# Designing a minibinder against a Dps family protein

The target is a DNA-binding ferritin-like protein (Dps family) from Leifsonia shinshuensis.

Target sequence: MPSTNPHAAKHGRLPEPYDTTMRAVLRYVTKTGPSDDARRLRMVDDLADLFAQAAADRTPIHRLLGDPVEFADDFKANYGAESRIVREQRRLVSAVAAVASEEREAAGTPPG

Starting binder sequence: MTLVERYEETYDRLVDVYEEAGSERLYLPYNLVADYAEMMYEEYEADPSEEAENDLKQAIRDMRVLIAALEAELA

Computed backbone of the complex, before any changes:
Amino acid sequence: MPSTNPHAAKHGRLPEPYDTTMRAVLRYVTKTGPSDDARRLRMVDDLADLFAQAAADRTPIHRLLGDPVEFADDFKANYGAESRIVREQRRLVSAVAAVASEEREAAGTPPG
Amino acid sequence: MTLVERYEETYDRLVDVYEEAGSERLYLPYNLVADYAEMMYEEYEADPSEEAENDLKQAIRDMRVLIAALEAELA
């Protein structure tokens, strides 16, 4: 029985070194990307377009990315993603705010 | 159903719906979403940590979102 899924996927692959590079960036931005379903799909679609254009233009990888982590973080930020550090900072701020609010209510305005 | 079974079922469904829709617009997103899911499956099978489990669950969700988009094109 013929299967078209492997054949269809293979027809869309970019020439090297673009395909390998795109997949590495894909892994990073998807693991650390936004939570919104539509934004995640748009991000993947835009990543594909960006690398397809770079391959067509033969843009050297080092010029395309510069620093790969900075490139990927800047790229995914367009879709509402934030770095893990920023997320953890926000969690810390939120956790302390909740404790502070609880402390004010518990010890706060003595009925008077 | 196990997480691996969910991955396999969803992946097969994505392939089937993509082939039926024949979407030129979603061709590259389809390849990338499927590739990411394969990456997460391989990482989960190699080391089924909590992080790998959560990543594979997200990859399955991403496939389901794409399935819905493809089904909308068939309507």
């Amino acid at each position: 029985m013929p299967s078209t899924n492997p054949h269809a996927a293979k027809h869309g692959r970019l020439p090297e070194p673009y395909d390998t590079t795109m997949r590495a960036v894909l892994r990073y931005v998807t693991k650390t990307g936004p939570s919104d379903d539509a934004r995640r799909l748009r991000m993947v679609d835009d990543l594909a377009d960006l690398f397809a254009q770079a391959a067509a233009d033969r843009t050297p990888i080092h010029r395309l990315l510069g620093d790969p982590v900075e490139f990927a973080d800047d790229f995914k930020a367009n879709y509402g993603a934030e770095s893990r550090i920023v997320r953890e900072q926000r969690r810390l701020v939120s956790a302390v705010a909740a404790v502070a609010s609880e402390e004010r209510e518990a010890a706060g305005t003595p009925p008077g | 159903m196990t997480l691996v079974e969910r991955y396999e079922e969803t992946y097969d469904r994505l392939v089937d719906v993509y082939e039926e829709a024949g979407s030129e617009r979603l061709y590259l997103p389809y390849n990338l979403v499927a590739d990411y899911a394969e990456m997460m499956y391989e990482e989960y099978e190699a080391d089924p940590s909590e992080e790998a489990e959560n990543d594979l669950k997200q990859a399955i969700r991403d496939m389901r979102v794409l399935i819905a988009a493809l089904e909308a094109e068939l309507a």

Every structure and every effect on binding described here comes from computation, not from measurement.

## Step 1

What happens when the binder's third helix takes Gln58Ala and Asp62Glu?

The pair is predicted to weaken binding greatly. In the starting design, Gln58 rests against target Arg40 and Asp62 forms a salt bridge with it. The variant cannot be placed reliably, so we can only infer that trimming one partner and lengthening the other upsets this arrangement. The starting design remains the current lead.

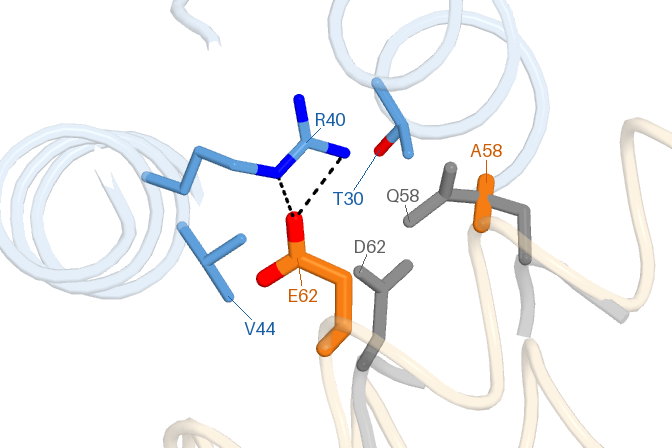
Binder swaps Gln58Ala and Asp62Glu, with old side chains in gray, new ones in orange, and target Thr30, Arg40 and Val44 in blue. Dashes in these pictures mark polar contacts in a single prediction; the description keeps to bonds found in a majority of the models.

## Step 2

How about Glu19Asp in the first helix, with Asn31Val in the second?

Predicted affinity hardly moves, and neither swap is kept. Binder position 19 has no lasting contact either way. Asn31 only grazes target Ala8 and Gly12, whereas valine leans on target His11, a gain perhaps offset as binder Tyr27 loses its packing against Gly12.

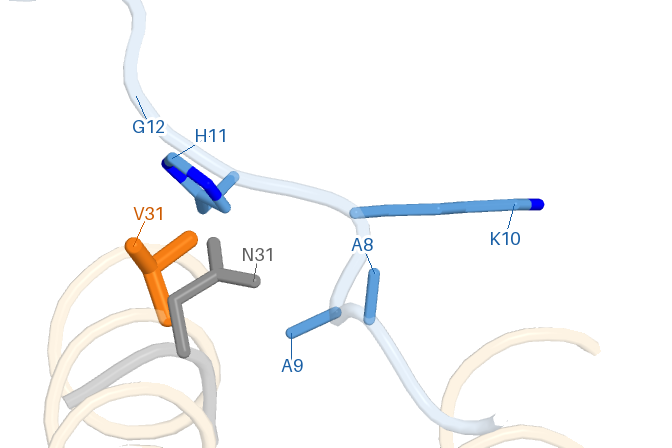
Asn31Val beside the target stretch from Ala8 to Gly12.

## Step 3

What would you expect from Glu19Ala together with Glu43Arg?

Expected affinity is sharply reduced, and no trustworthy bound arrangement emerges. Glu43, on the second helix, had paired with target Arg27 and Lys31. An arginine would face two like charges, making repulsion the likely explanation, although the swaps are not tested separately.

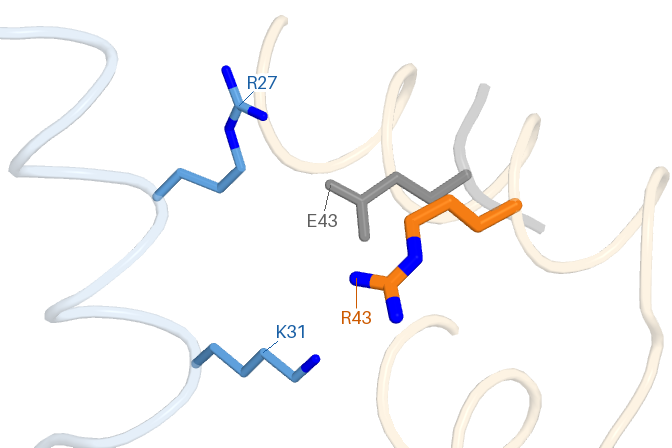
Glu43Arg with target Arg27 and Lys31.

## Step 4

Can a negative charge move one helical turn, through Asn31Asp and Asp35Asn?

The move is predicted to diminish binding. Asp31 takes over the salt bridge to target Arg23, while Asn35 lies against that arginine and hydrogen-bonds to it. Binder Met39 loses its contact with Arg23. The charge may simply be better placed at position 35.

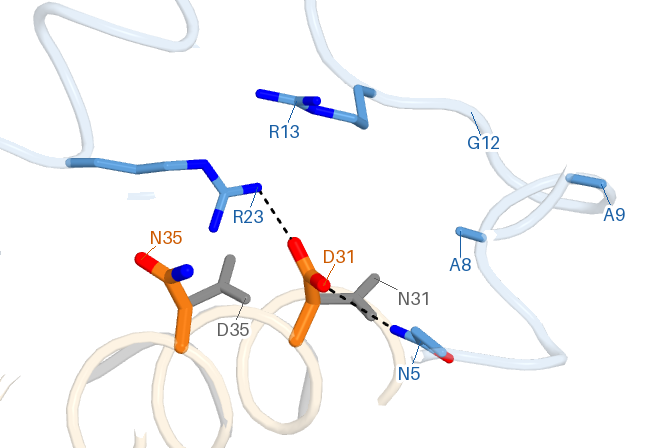
Asn31Asp and Asp35Asn near target Gly12, Arg13 and Arg23.

## Step 5

Where do Met39Ile and Asp55Asn take us?

Together they are expected to reduce affinity. Met39 lay across target Arg23 and Arg27, but the shorter isoleucine just brushes Arg27. On the third helix, neutral Asn55 gives up a salt bridge to target Lys31. New contacts elsewhere, including binder Leu28 against target Met22, apparently cannot compensate.

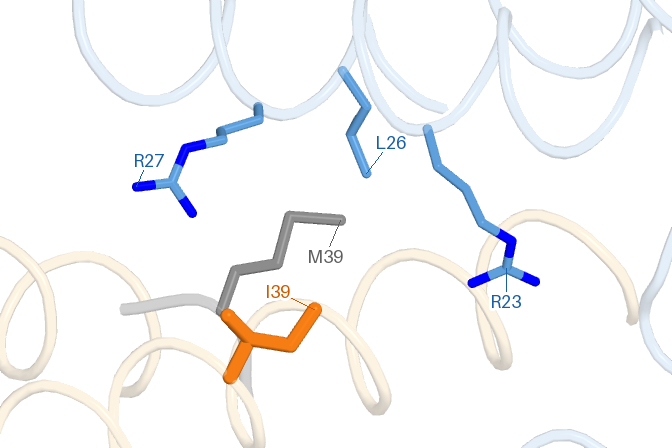
Met39Ile with target Arg23, Leu26 and Arg27.

## Step 6

What do Glu43Gln and Arg61Lys do?

They are predicted to weaken binding severely, leaving no dependable model of the complex. Glutamine lacks the charge that Glu43 offered target Arg27 and Lys31. Lysine stays positive, but may not reproduce the bridge from binder Arg61 to target Asp37. Either swap could be responsible.

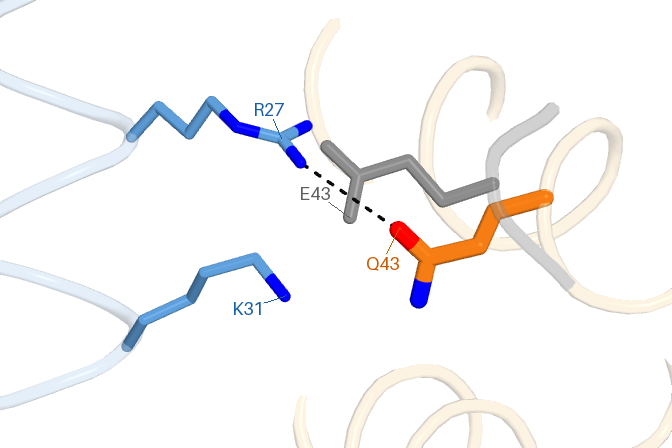
Glu43Gln with target Arg27 and Lys31.

## Step 7

And if Glu19Leu is paired with Glu43Gly?

This is expected to reduce affinity substantially. Leu19 reaches target His7, but Gly43 forfeits the bridges to target Arg27 and Lys31. The binder shifts, and its Asp35 and Met39 stop packing against target Arg23. Glycine, being flexible, may also destabilize the helix.

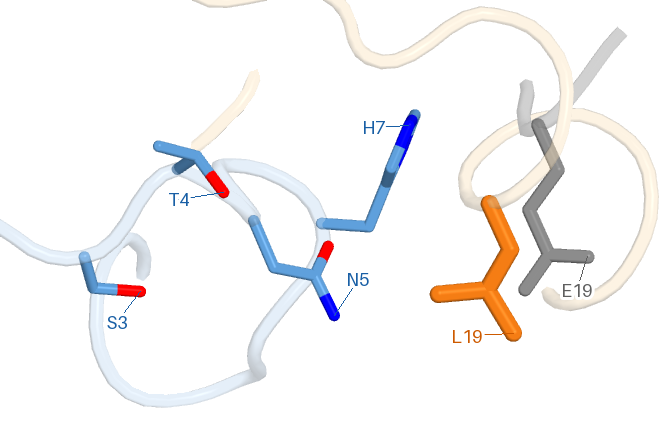
Glu19Leu beside target Ser3, Thr4, Asn5 and His7.

## Step 8

How does the design respond to Gln58Met and Ala69Val on the third helix?

These swaps are predicted to boost binding, and the variant becomes the current lead. Met58 keeps the contact with target Arg40 and adds target Ser35; its flexible, nonpolar chain plausibly suits the arginine's hydrocarbon stem. Val69 just reaches target Leu41, where alanine had no stable contact.

The binder also shifts, so that its Asp35 and Glu38 pair with target Lys10 and Glu38 hydrogen-bonds to target His7. Neither swap can be credited alone.

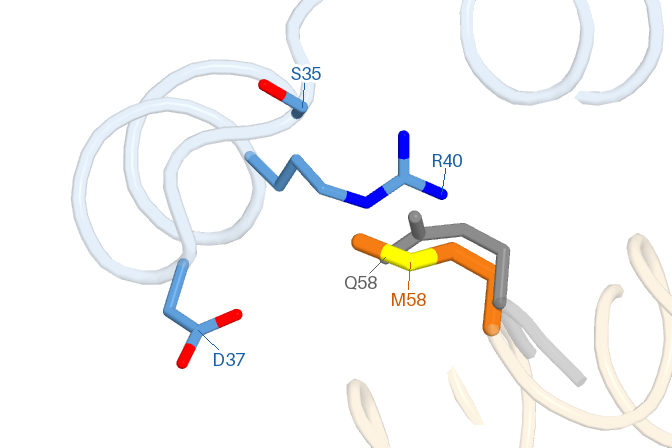
Gln58Met with target Ser35, Asp37 and Arg40.

## Step 9

What follows from Asp12Met, in the first helix, plus Asp62Glu?

The combination is predicted to diminish binding drastically, and the binder's placement becomes uncertain. Asp12 only skimmed target Thr4, whereas Asp62 bridged to target Arg40. Asp62Glu also featured in step 1, suggesting that side-chain length matters here even when charge is preserved.

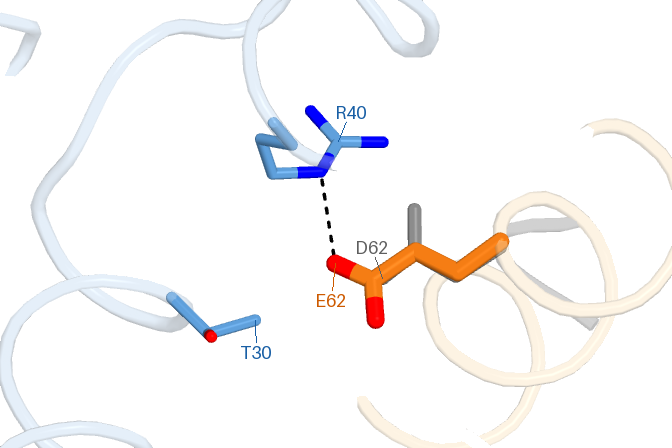
Asp62Glu with target Thr30 and Arg40.

## Step 10

What is your guess for Val33Ile and Glu42Lys, both on the second helix?

They are expected to enhance affinity, and both join the current lead. Val33 scarcely reached target Leu41 and Val44; isoleucine, one carbon larger, settles against Val44. Position 42 has no persistent contact before or after.

Binder Leu28, Pro29 and Leu32 gain contacts with target Met22, Ala48 and Arg23, respectively. This closer packing may outweigh the losses, which include the bridge from binder Asp35 to target Lys10.

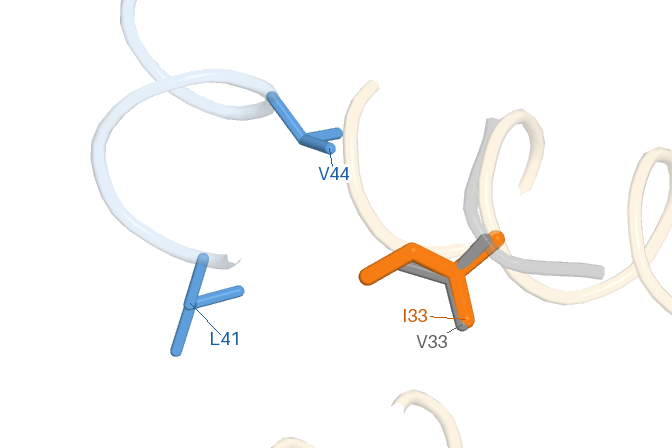
Val33Ile with target Leu41 and Val44.

## Step 11

What if the same helix takes Tyr27Trp, Asn31Gln and Met39Glu at once?

The trio is predicted to strengthen binding and is carried into the current lead. Trp27 stays against target His11 but loses tyrosine's contacts with target Gly12, including a backbone hydrogen bond. Where Asn31 rested on target Ala9, the longer Gln31 meets target His7 and hydrogen-bonds to target Arg23 and the backbone of His11 and Gly12.

Glu39 replaces methionine's packing against target Arg27 with a salt bridge. Better polar pairing is a reasonable explanation, though the contributions cannot be separated.

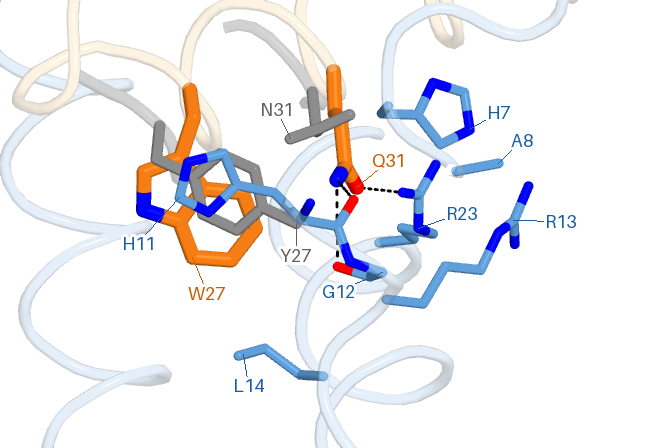
Tyr27Trp and Asn31Gln among target His7, His11, Gly12 and Arg23.

## Step 12

How do Glu19Asp and Asn54Glu fare?

Expected affinity is essentially unchanged, so the current lead stands. Shortening binder residue 19 removes only a glancing touch on target Pro6, and position 54, on the third helix, engages the target in neither form.

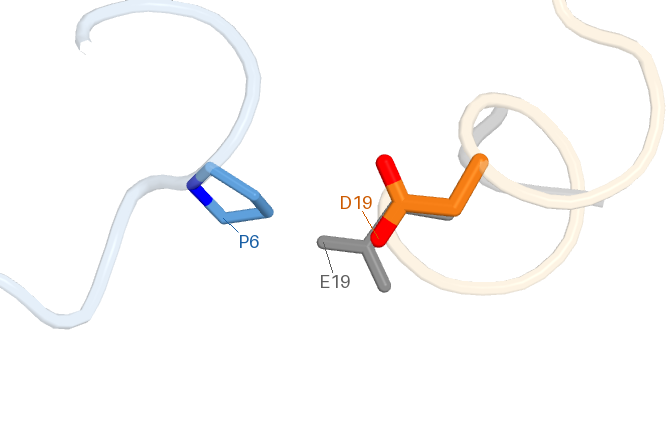
Glu19Asp near target Pro6.

## Step 13

What comes of combining Tyr36Glu with Asp62Ile?

This pairing is predicted to weaken binding markedly. The Tyr36 ring lay against target Arg27 and Thr30, while glutamate only grazes target Leu26 and Arg27. Ile62 still touches target Arg40 but cannot balance its charge, and binder Arg61 now sits close to that arginine. Lost packing and added repulsion probably both contribute.

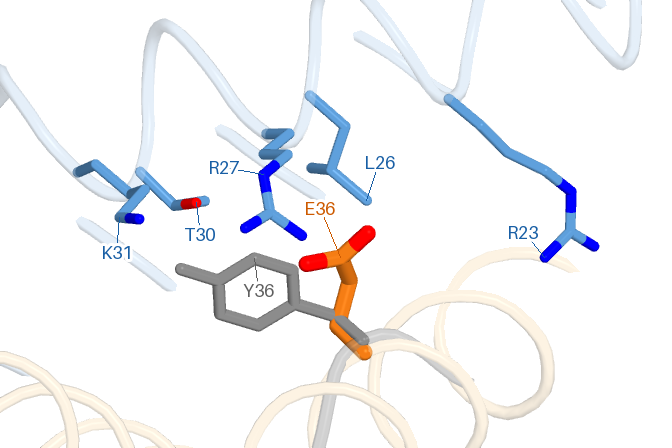
Tyr36Glu among target Leu26, Arg27, Thr30 and Lys31.

## Step 14

What about Glu43Tyr alongside Met58Ala?

The two are expected to reduce affinity steeply. Tyr43 exchanges a salt bridge with target Arg27 for a faint touch, and Ala58 is apparently too short to reach target Arg40 as methionine did. Binder Arg61 also loses its hydrogen bond to the backbone of target Ser35.

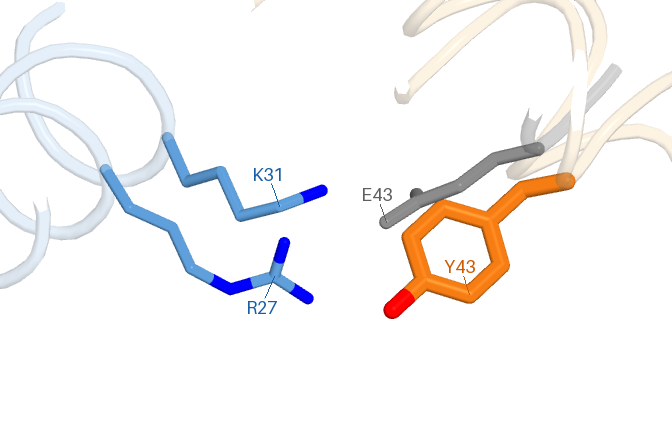
Glu43Tyr with target Arg27 and Lys31.

## Step 15

Which way do Asp12Ala and Leu28Phe send the design?

They are predicted to diminish binding. Position 12 makes no lasting contact, and Phe28 meets the same target residues as leucine: Leu14, Met22 and Ala48. The bulkier ring may disturb its neighbors, however, since binder Pro29 leaves Ala48 and binder Gln31 loses target His7 and Gly12.

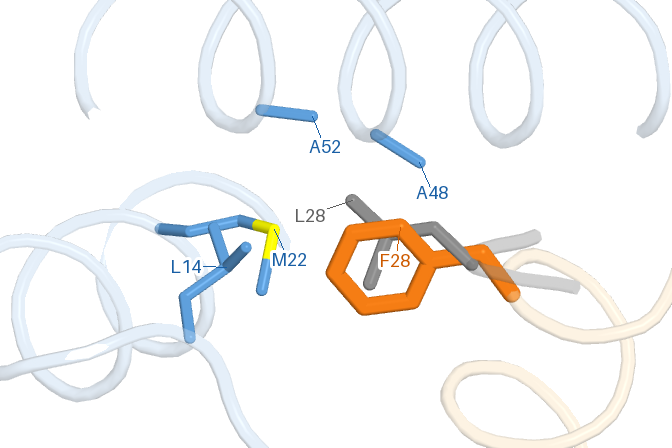
Leu28Phe with target Leu14, Met22, Ala48 and Ala52.

## Step 16

What happens when Trp27His accompanies Glu43Tyr?

Predicted binding weakens. His27 keeps the contact with target His11 and adds a hydrogen bond to the backbone of target Gly12, but Tyr43 lies on target Arg27 without a salt bridge. Binder Gln31 also lets go of target His7 and Arg23. The loss is milder than in step 14, hinting that Met58Ala carried its own cost there.

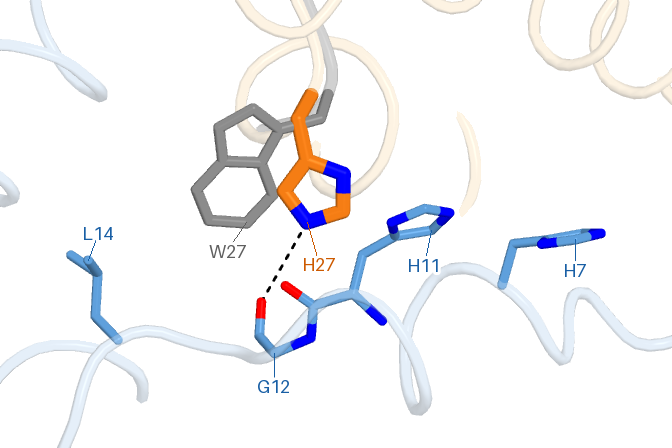
Trp27His with target His7, His11, Gly12 and Leu14.

## Step 17

How do two beta-branched replacements, Leu28Val and Asp55Thr, perform?

They are expected to reduce affinity greatly. Val28 retains target Ala48 but falls short of target Leu14 and Met22, while Thr55 merely brushes target Lys31, formerly a salt-bridge partner. Binder Glu43 picks up Lys31, but binder Arg25 loses its bridge to target Asp45. Beta branching may also suit these helices poorly.

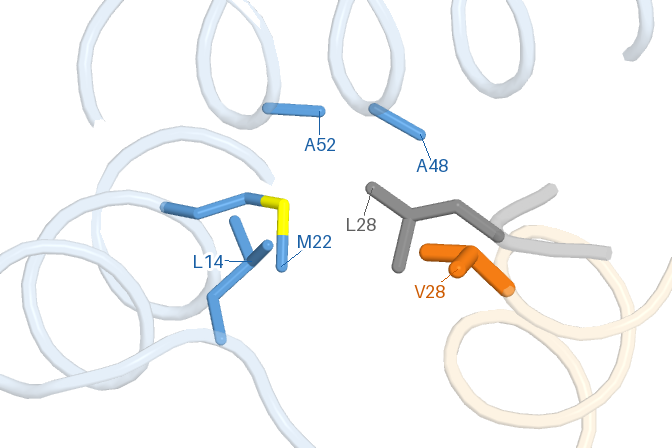
Leu28Val with target Leu14, Met22, Ala48 and Ala52.

## Step 18

What should we expect of Glu19Gln and Val69Thr?

Predicted binding stays about level, and the swaps are not retained. Gln19 skims target Pro6 as glutamate did. Threonine, similar to valine in shape, preserves the contact with target Leu41. Binder Gln31 loses target His7, apparently at little cost.

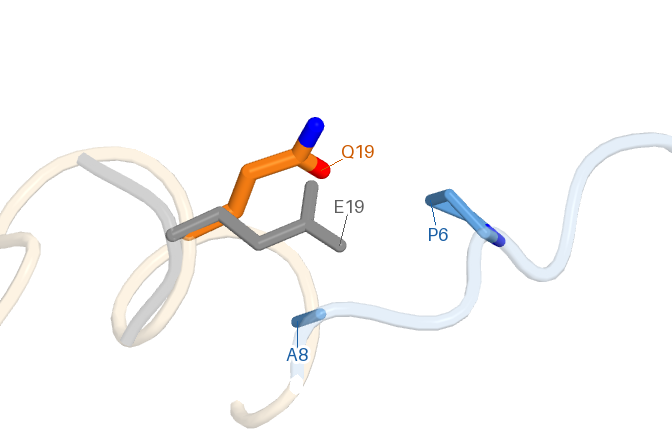
Glu19Gln near target Pro6 and Ala8.

## Step 19

What results from Arg25Lys, in a binder loop, with Asp35Val and Glu43Met?

The set is predicted to diminish binding heavily. Lys25 drops the salt bridge to target Asp45. Val35 touches target Arg23, where aspartate bridged both it and target Arg13. Met43 hardly reaches its former partner, target Arg27, and binder Glu39 loses its bridge there too. So much lost charge pairing probably explains the outcome.

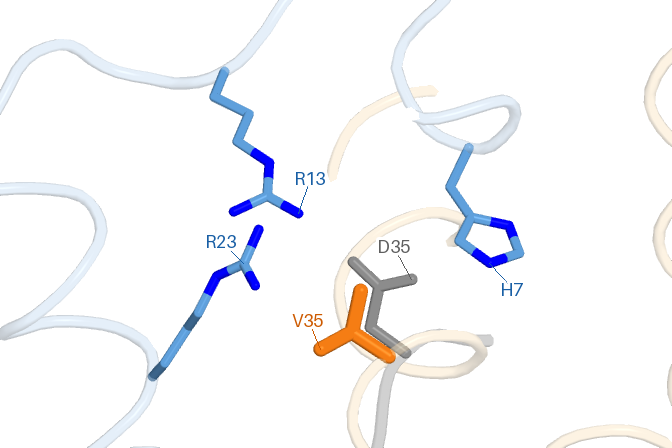
Asp35Val with target His7, Arg13 and Arg23.

## What does this target want from a binder?

The best design overall is the one from step 11, which carries Tyr27Trp, Asn31Gln, Val33Ile, Met39Glu, Glu42Lys, Gln58Met and Ala69Val. Together these are predicted to strengthen binding greatly over the start.

Final binder sequence: MTLVERYEETYDRLVDVYEEAGSERLWLPYQLIADYAEEMYKEYEADPSEEAENDLKMAIRDMRVLIAVLEAELA

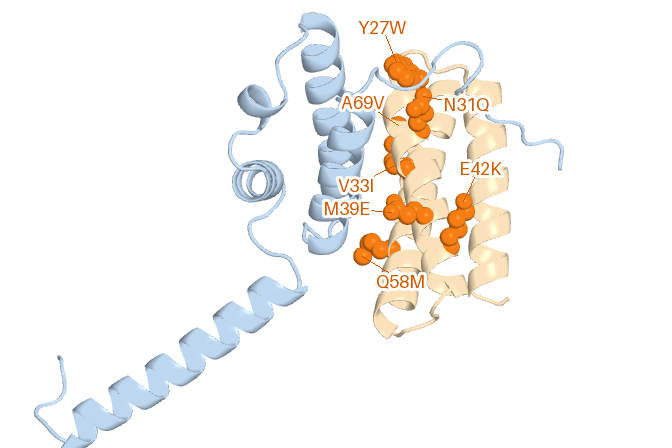
The final complex, with the target in pale blue, the binder in pale orange, and side chains that differ from the start as orange spheres.

The predictions favor acidic binder residues facing the target's basic ones: Asp35 for Arg13 and Arg23, Glu39 and Glu43 for Arg27, Asp55 for Lys31, and Asp62 for Arg40. Binder Arg25 and Arg61 answer target Asp45 and Asp37.

They also favor fitted nonpolar packing, with binder Leu28, Pro29, Leu32 and Ile33 covering the patch around target Met22, Val44 and Ala48. Binder Tyr36 and Met58 lie against target Arg27 and Arg40, while an aromatic residue at 27 and a hydrogen-bonding glutamine at 31 engage the target's His11 loop. Binder positions 19, 54 and 69 tolerate modest swaps.

Because the swaps come in groups, rules for single positions remain inferences. Still, the predictions argue against removing the acids at binder positions 35, 43, 55 and 62, lengthening Asp62, resizing Leu28, or stripping the bulk from Tyr36 and Met58.